Mutating a nanobody against egg lysin

The target was a bacterial protein annotated as egg lysin (sperm-lysin): MKITWAITSTLSLLLLTGCSIKQEIKPVGMLESKEVCIIQNPAVLNNFLPVYQQALIEKGYKPILKQSPDNVNVCPITSTYTANWRWDMALYMAYANIKVYKNGVLSGEATYDSLSGSANMGKFINGEVKIKELVGQLYP

The starting nanobody, numbered sequentially along its chain, was: EVQLVESGGGLVQAGGSLRLSCVASGITDDYRNMAWYRQPPGNERDWVATIQVGMTEYADSVKGRFTVSRDNAKNTLYLQMNSLEPEDTATYYCWDNFHQIWGQGTLVTVSS

This is the structural model for those sequences.
Amino acid sequence: MKITWAITSTLSLLLLTGCSIKQEIKPVGMLESKEVCIIQNPAVLNNFLPVYQQALIEKGYKPILKQSPDNVNVCPITSTYTANWRWDMALYMAYANIKVYKNGVLSGEATYDSLSGSANMGKFINGEVKIKELVGQLYP
Amino acid sequence: EVQLVESGGGLVQAGGSLRLSCVASGITDDYRNMAWYRQPPGNERDWVATIQVGMTEYADSVKGRFTVSRDNAKNTLYLQMNSLEPEDTATYYCWDNFHQIWGQGTLVTVSS
Repeated sequence: MKITWAITSTLSLLLLTGCSIKQEIKPVGMLESKEVCIIQNPAVLNNFLPVYQQALIEKGYKPILKQSPDNVNVCPITSTYTANWRWDMALYMAYANIKVYKNGVLSGEATYDSLSGSANMGKFINGEVKIKELVGQLYP
Repeated sequence: EVQLVESGGGLVQAGGSLRLSCVASGITDDYRNMAWYRQPPGNERDWVATIQVGMTEYADSVKGRFTVSRDNAKNTLYLQMNSLEPEDTATYYCWDNFHQIWGQGTLVTVSS
């Protein structure tokens, strides 16, 4: 009469499936220049862009802002970003993506995704801290 | 499987008003970063307005004339366009920034 052990193990595994926050970093390789052209995304209203610029400056890069509709070939090193904030008792950055292109070829990407882990209280991490962490891991 | 369908475009005389709608289907119960873009004939797509929780922003060319709003219960984004000018003639697109999808567009023609 020990069926309870197998059921408990199976149930515990199922209960954990909805609690993941995902972060994936594909670091950009060696960069030949410190100039990084950032294509502005006006659909992102929170302080993403100023924080991204500052994080680059702190790593010794020179961010250069480009207006839409520039393409990823506008500069030798070009970056795009997007991010989304949500409300659940507090405003938090639920998603962020930063892409880096070398001569128009995707060469690095950072993604933060807390949407599939909506019950995870870790989703309330300070968005500015997270942006700096992503930039720190993405850029050499 | 998120889809956006714009409506409300048409022909209007300069100085007139239109209200555009963007109905979203397949979206979860919470979408926050939505935007309107427009593509004038023969030109690239330009940003018009963005709405997020408690925040809106507008391109300088439409400030004071256009208002973006939404009804979350209906999953509908609106663009109220007042004091329309011939330069506002464009195909207007709804943009879901999270899912990275466009609607099919609705044409607005402002005659002088």

All structures and binding outcomes described here were computed, and none was measured.

Trial 1, N97V + F98I in CDR3, ranked lower than the starting design. The binder's Asn97 had hydrogen bonded to target Thr82 and the backbone of Ala83. Valine has no polar side chain and bonded to Thr82 only through its backbone, while Ile98 kept the packing partners of Phe98. Lost polar contacts may explain the result, although neither mutation was tested alone.

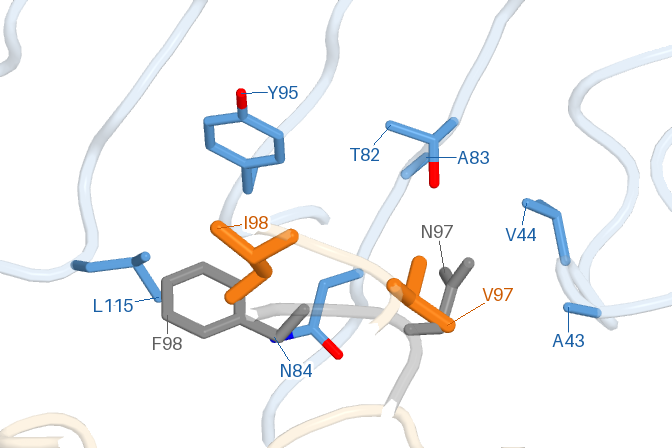
N97V + F98I near target Ala43, Thr82, Ala83 and Tyr95, with old side chains gray, new ones orange and target residues blue. In every panel, a dashed line is a polar contact in that particular model; the text counts only contacts that most of the models share.

Trial 2, Y31D + T56Q, was predicted to stabilize the complex. In CDR1, Tyr31 had made no lasting contact, whereas Asp31 lay against target Arg86 and hydrogen bonded to the backbone of Trp87. The binder's Asp29 also settled against Arg86, while position 56 in CDR2 only grazed target Leu45 before and after. An acid beside a positive arginine was a plausible source of the gain, and both mutations were carried forward.

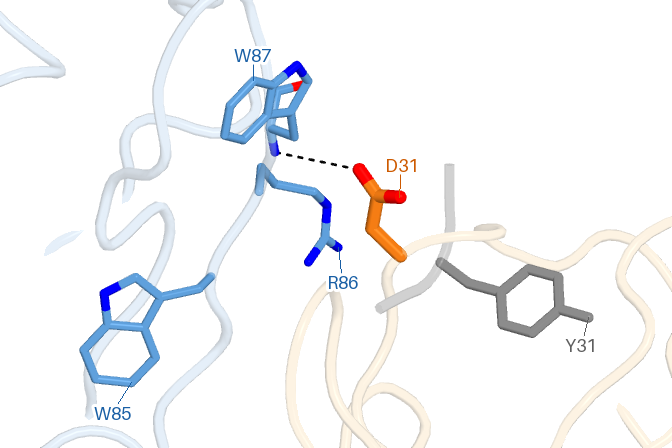
Y31D beside target Trp85, Arg86 and Trp87.

In trial 3, M55H + Q100H gave a large predicted loss against the best design so far. Met55 in CDR2 had rested on target Leu45, and Gln100 in CDR3 had hardly reached Thr82. The mutant could not be placed reliably, so its contacts were unknown. Polar histidine may suit a leucine surface less well than flexible, nonpolar methionine.

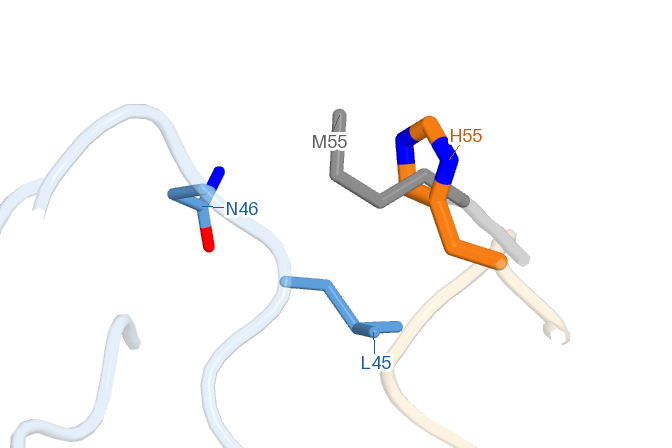
M55H with target Leu45 and Asn46.

Trial 4 tested Q100K alone, which was expected to reduce affinity. Lysine, like the glutamine before it, only brushed target Thr82. The mutation added a positive charge at the edge of the interface, but the contacts did not explain the loss.

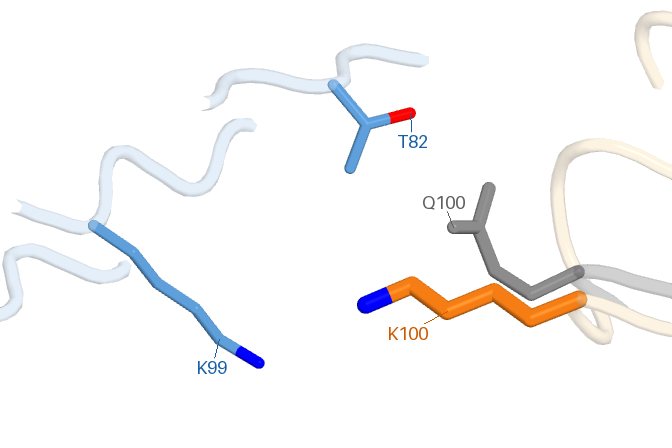
Q100K near target Thr82 and Lys99.

With D29Q + F98N, the nanobody of trial 5 was less likely to bind, by the model. Its Asp29 had formed a salt bridge with target Arg86, which neutral Gln29 replaced with a hydrogen bond. In CDR3, Asn98 still met target Asn84 but lacked the phenyl ring's contact with Leu115. Either weaker charge pairing or reduced nonpolar packing could have outweighed the new bonds made by the binder's Asn33.

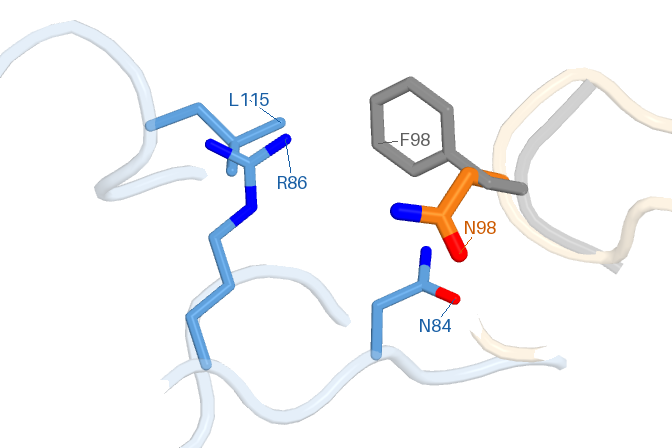
F98N among target Asn84, Arg86 and Leu115.

Trial 6, Q52S + Q100T, ranked far lower. In CDR2, the short Ser52 stayed against target Leu45 but lost glutamine's hydrogen bond to Asn46, and Thr100 made no persistent contact. The binder's Asp31 also let go of target Arg86 and Trp87, suggesting that the cost extended beyond the mutated loops to CDR1.

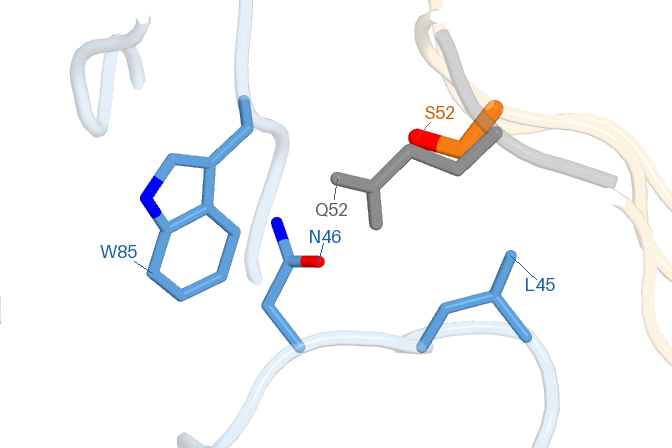
Q52S with target Leu45, Asn46 and Trp85.

D31F + N97S, in trial 7, was predicted to destabilize the complex greatly. The binder's Phe31 lay against target Arg86 and Trp87 but lacked aspartate's charge and its bond to the Trp87 backbone. Ser97 preserved hydrogen bonds to target Asn41 and Thr82 while losing contact with Ala43 and Ala83. Added aromatic packing apparently could not make up for these losses.

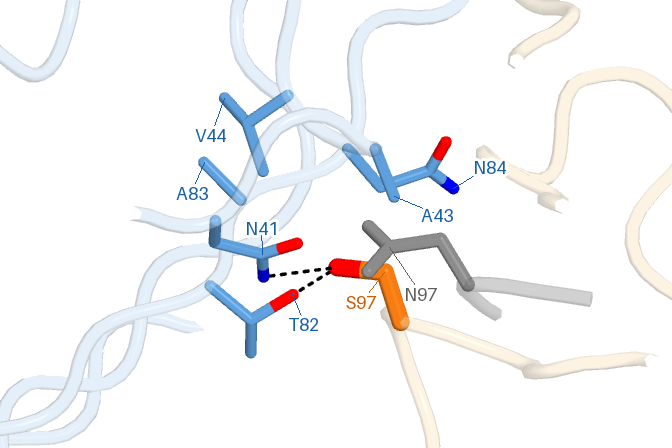
N97S near target Asn41, Ala43, Thr82 and Ala83.

Trial 8 made the single mutation N97D and produced a predicted gain. Aspartate, similar in shape to asparagine, kept the hydrogen bonds to target Asn41 and Thr82 and the packing against Ala43. It gave up the bond to the Ala83 backbone, which the binder's Asn33 took over, and Phe98 regained contact with target Tyr95. The carboxylate may be a better hydrogen bond acceptor in this polar site, enough to offset some lost CDR1 contacts. N97D joined Y31D + T56Q in the best design so far.

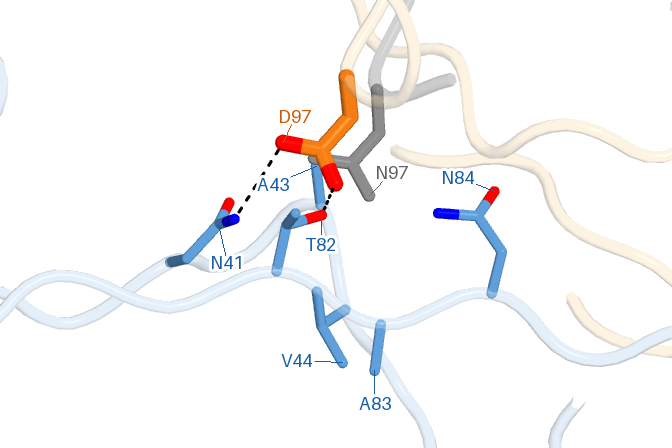
N97D with target Asn41, Ala43, Thr82 and Ala83.

In trial 9, E57F left predicted affinity about the same. Both side chains at this CDR2 position leaned on target Leu45. A phenyl ring should suit leucine, but the binder's Thr50 lost contact with Leu45 and its Gln52 lost the bond to Asn46, perhaps cancelling any benefit. Glu57 was retained.

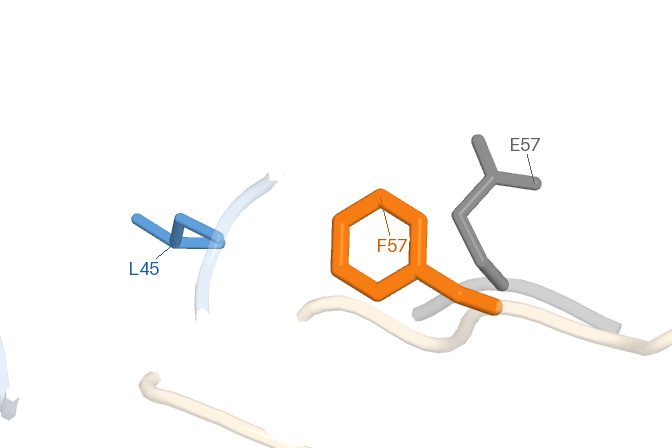
E57F beside target Leu45.

Trial 10, Q56S + D97P, was expected to reduce affinity sharply. The binder's position 56 gave up only a glancing contact with target Leu45. Pro97 still touched Ala43 and bonded to Thr82 through its backbone, but could not reproduce aspartate's side-chain bonds to target Asn41 and Thr82. Neighbouring Phe98 also came away from target Asn84. Proline, which restricts a loop's shape, seemed the likelier cause.

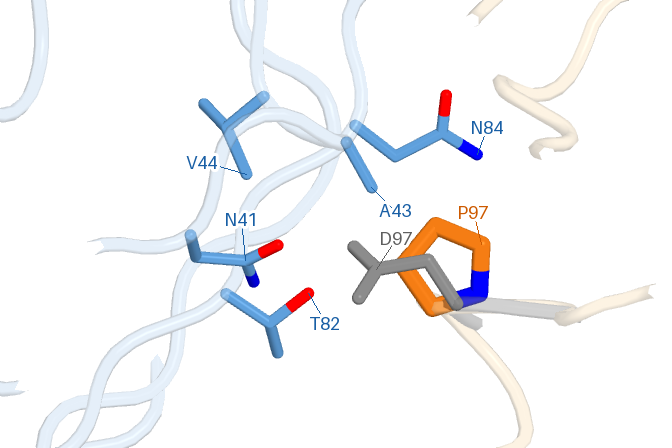
D97P near target Asn41, Ala43, Thr82 and Asn84.

R32D + D97N brought a predicted loss in trial 11. In CDR1, Arg32 had only skimmed target Asn84 and Arg86, whereas Asp32 formed a salt bridge with Arg86. Asn97 recovered the bond to the target's Ala83 backbone but lacked the one to Asn41. The pair undid the gain of trial 8 at position 97, and the new salt bridge evidently did not compensate.

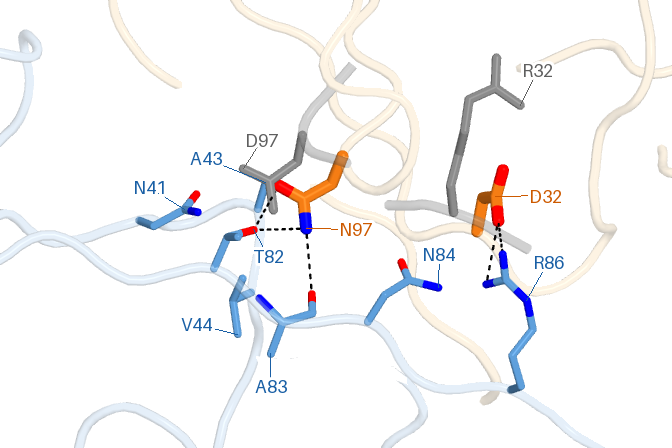
R32D + D97N with target Asn41, Thr82, Ala83 and Arg86.

Trial 12, N33R + A35D in CDR1, made the nanobody much less likely to bind, by the model. Its Asn33 had hydrogen bonded to the target backbone at Ala43 and Ala83, with Ala35 just within reach of Ala43. No dependable binding arrangement emerged for the mutant. Larger, charged side chains may have been hard to accommodate so close to the target's backbone.

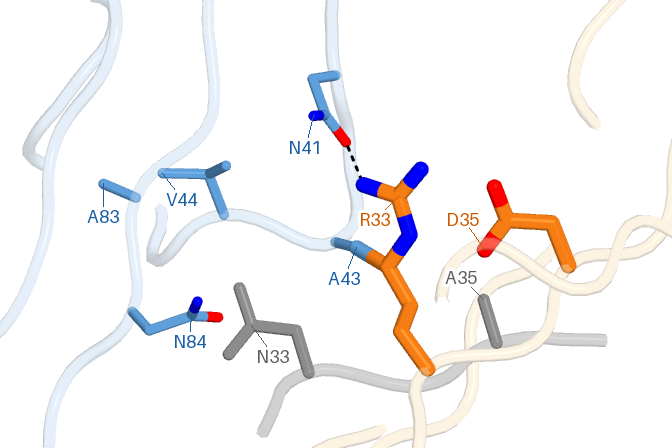
N33R + A35D near target Ala43, Ala83 and Asn84.

In trial 13, D31S + N33Q ranked far lower than the best design so far. The binder's Ser31 scarcely reached target Arg86, against which aspartate had packed. Gln33 kept the bonds to the Ala43 and Ala83 backbones, but its own backbone no longer bonded to target Asn84, and the binder's Val53 parted from Trp85. The missing charge or the longer amide could each have contributed.

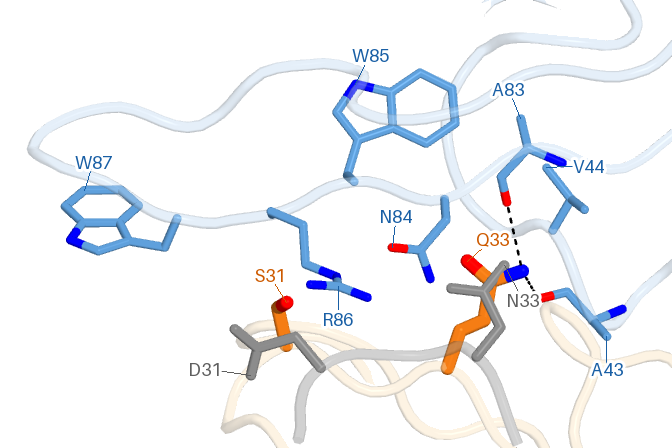
D31S + N33Q with target Ala43, Ala83, Asn84 and Arg86.

Trial 14, Q52D + Q100K, was expected to enhance affinity. The binder's Gln52 had hydrogen bonded to target Asn46 and the Leu45 backbone. Asp52 instead bonded to the Trp85 backbone and packed against both Leu45 and Asn84. Elsewhere in the binder, Val53 reached target Trp87, Ala35 met Ala43 and framework Trp47 bonded to the Pro42 backbone, although Asn33 lost bonds. Lys100 remained marginal, and Q100K alone had ranked lower in an earlier design, so Q52D probably supplied the gain. Both mutations were carried forward.

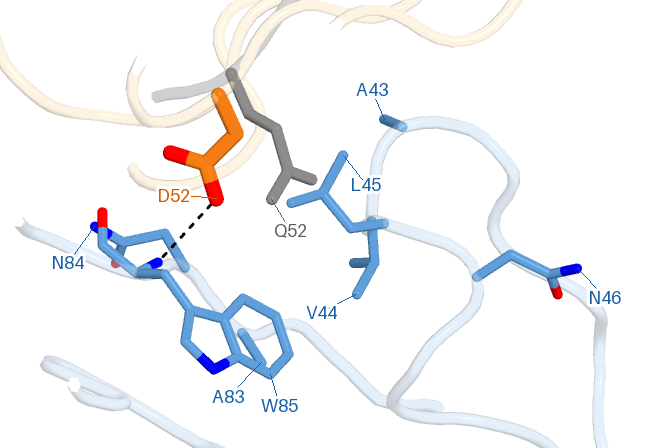
Q52D among target Leu45, Asn46, Asn84 and Trp85.

Trial 15, R32N + K100Q, ranked about level with the best design so far. Asn32 removed a positive charge close to target Arg86 but made little contact itself, and Gln100 merely brushed Thr82, as lysine had. The binder's Asn33 gained hydrogen bonds while its Trp47 lost the bond to target Pro42. These changes may have balanced out, and the pair was not kept.

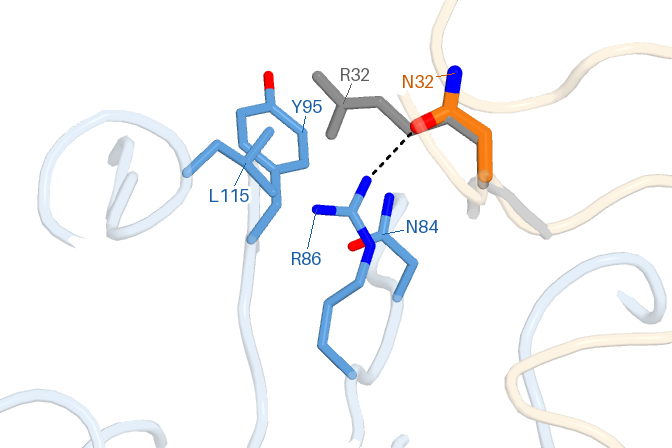
R32N near target Asn84, Arg86, Tyr95 and Leu115.

The best design overall carried Y31D + Q52D + T56Q + N97D + Q100K, ranked far higher than the start and had a confidently predicted interface. Its sequence was: EVQLVESGGGLVQAGGSLRLSCVASGITDDDRNMAWYRQPPGNERDWVATIDVGMQEYADSVKGRFTVSRDNAKNTLYLQMNSLEPEDTATYYCWDDFHKIWGQGTLVTVSS

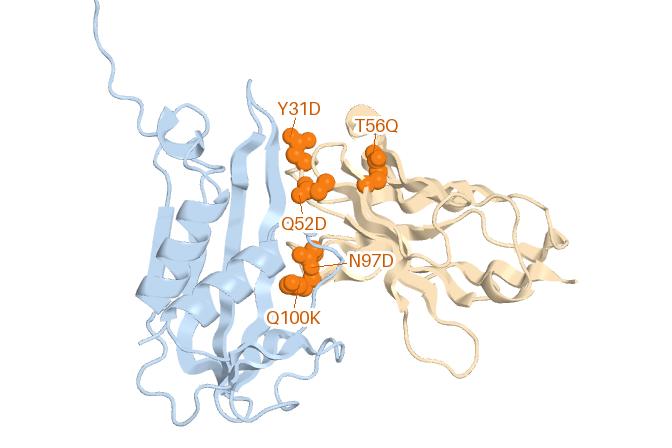
The whole final complex, with the target pale blue, the binder pale orange and side chains that differ from the start as orange spheres.

For this target, the predictions favored short, acidic side chains in all three binding loops. The clearest case was the binder's Asp97, tested alone, which hydrogen bonded to target Asn41 and Thr82 while fitting against Ala43. Support for the others came from paired mutations: Asp52 reached the backbone of target Trp85, and Asp29 and Asp31 met the positive Arg86.

Around these, the predictions favored keeping the binder's compact Asn33 and Ala35 near target Ala43, nonpolar Met55 on Leu45 and aromatic Phe98 by Tyr95. The binder's Trp47 and Thr50 held target Pro42, and its Val53 lay against Trp85, Trp87 and Leu91, though none of the three was varied. Position 57 accepted either glutamate or phenylalanine, and positions 56 and 100 made little contact.

The predictions disfavored designs that removed the binder's acids near target Arg86, enlarged position 33 or 35, put serine at 52, made 55 or 98 polar, or placed valine, serine or proline at 97. Each of those mutations came with a second one, so they are warnings about what to avoid rather than isolated effects.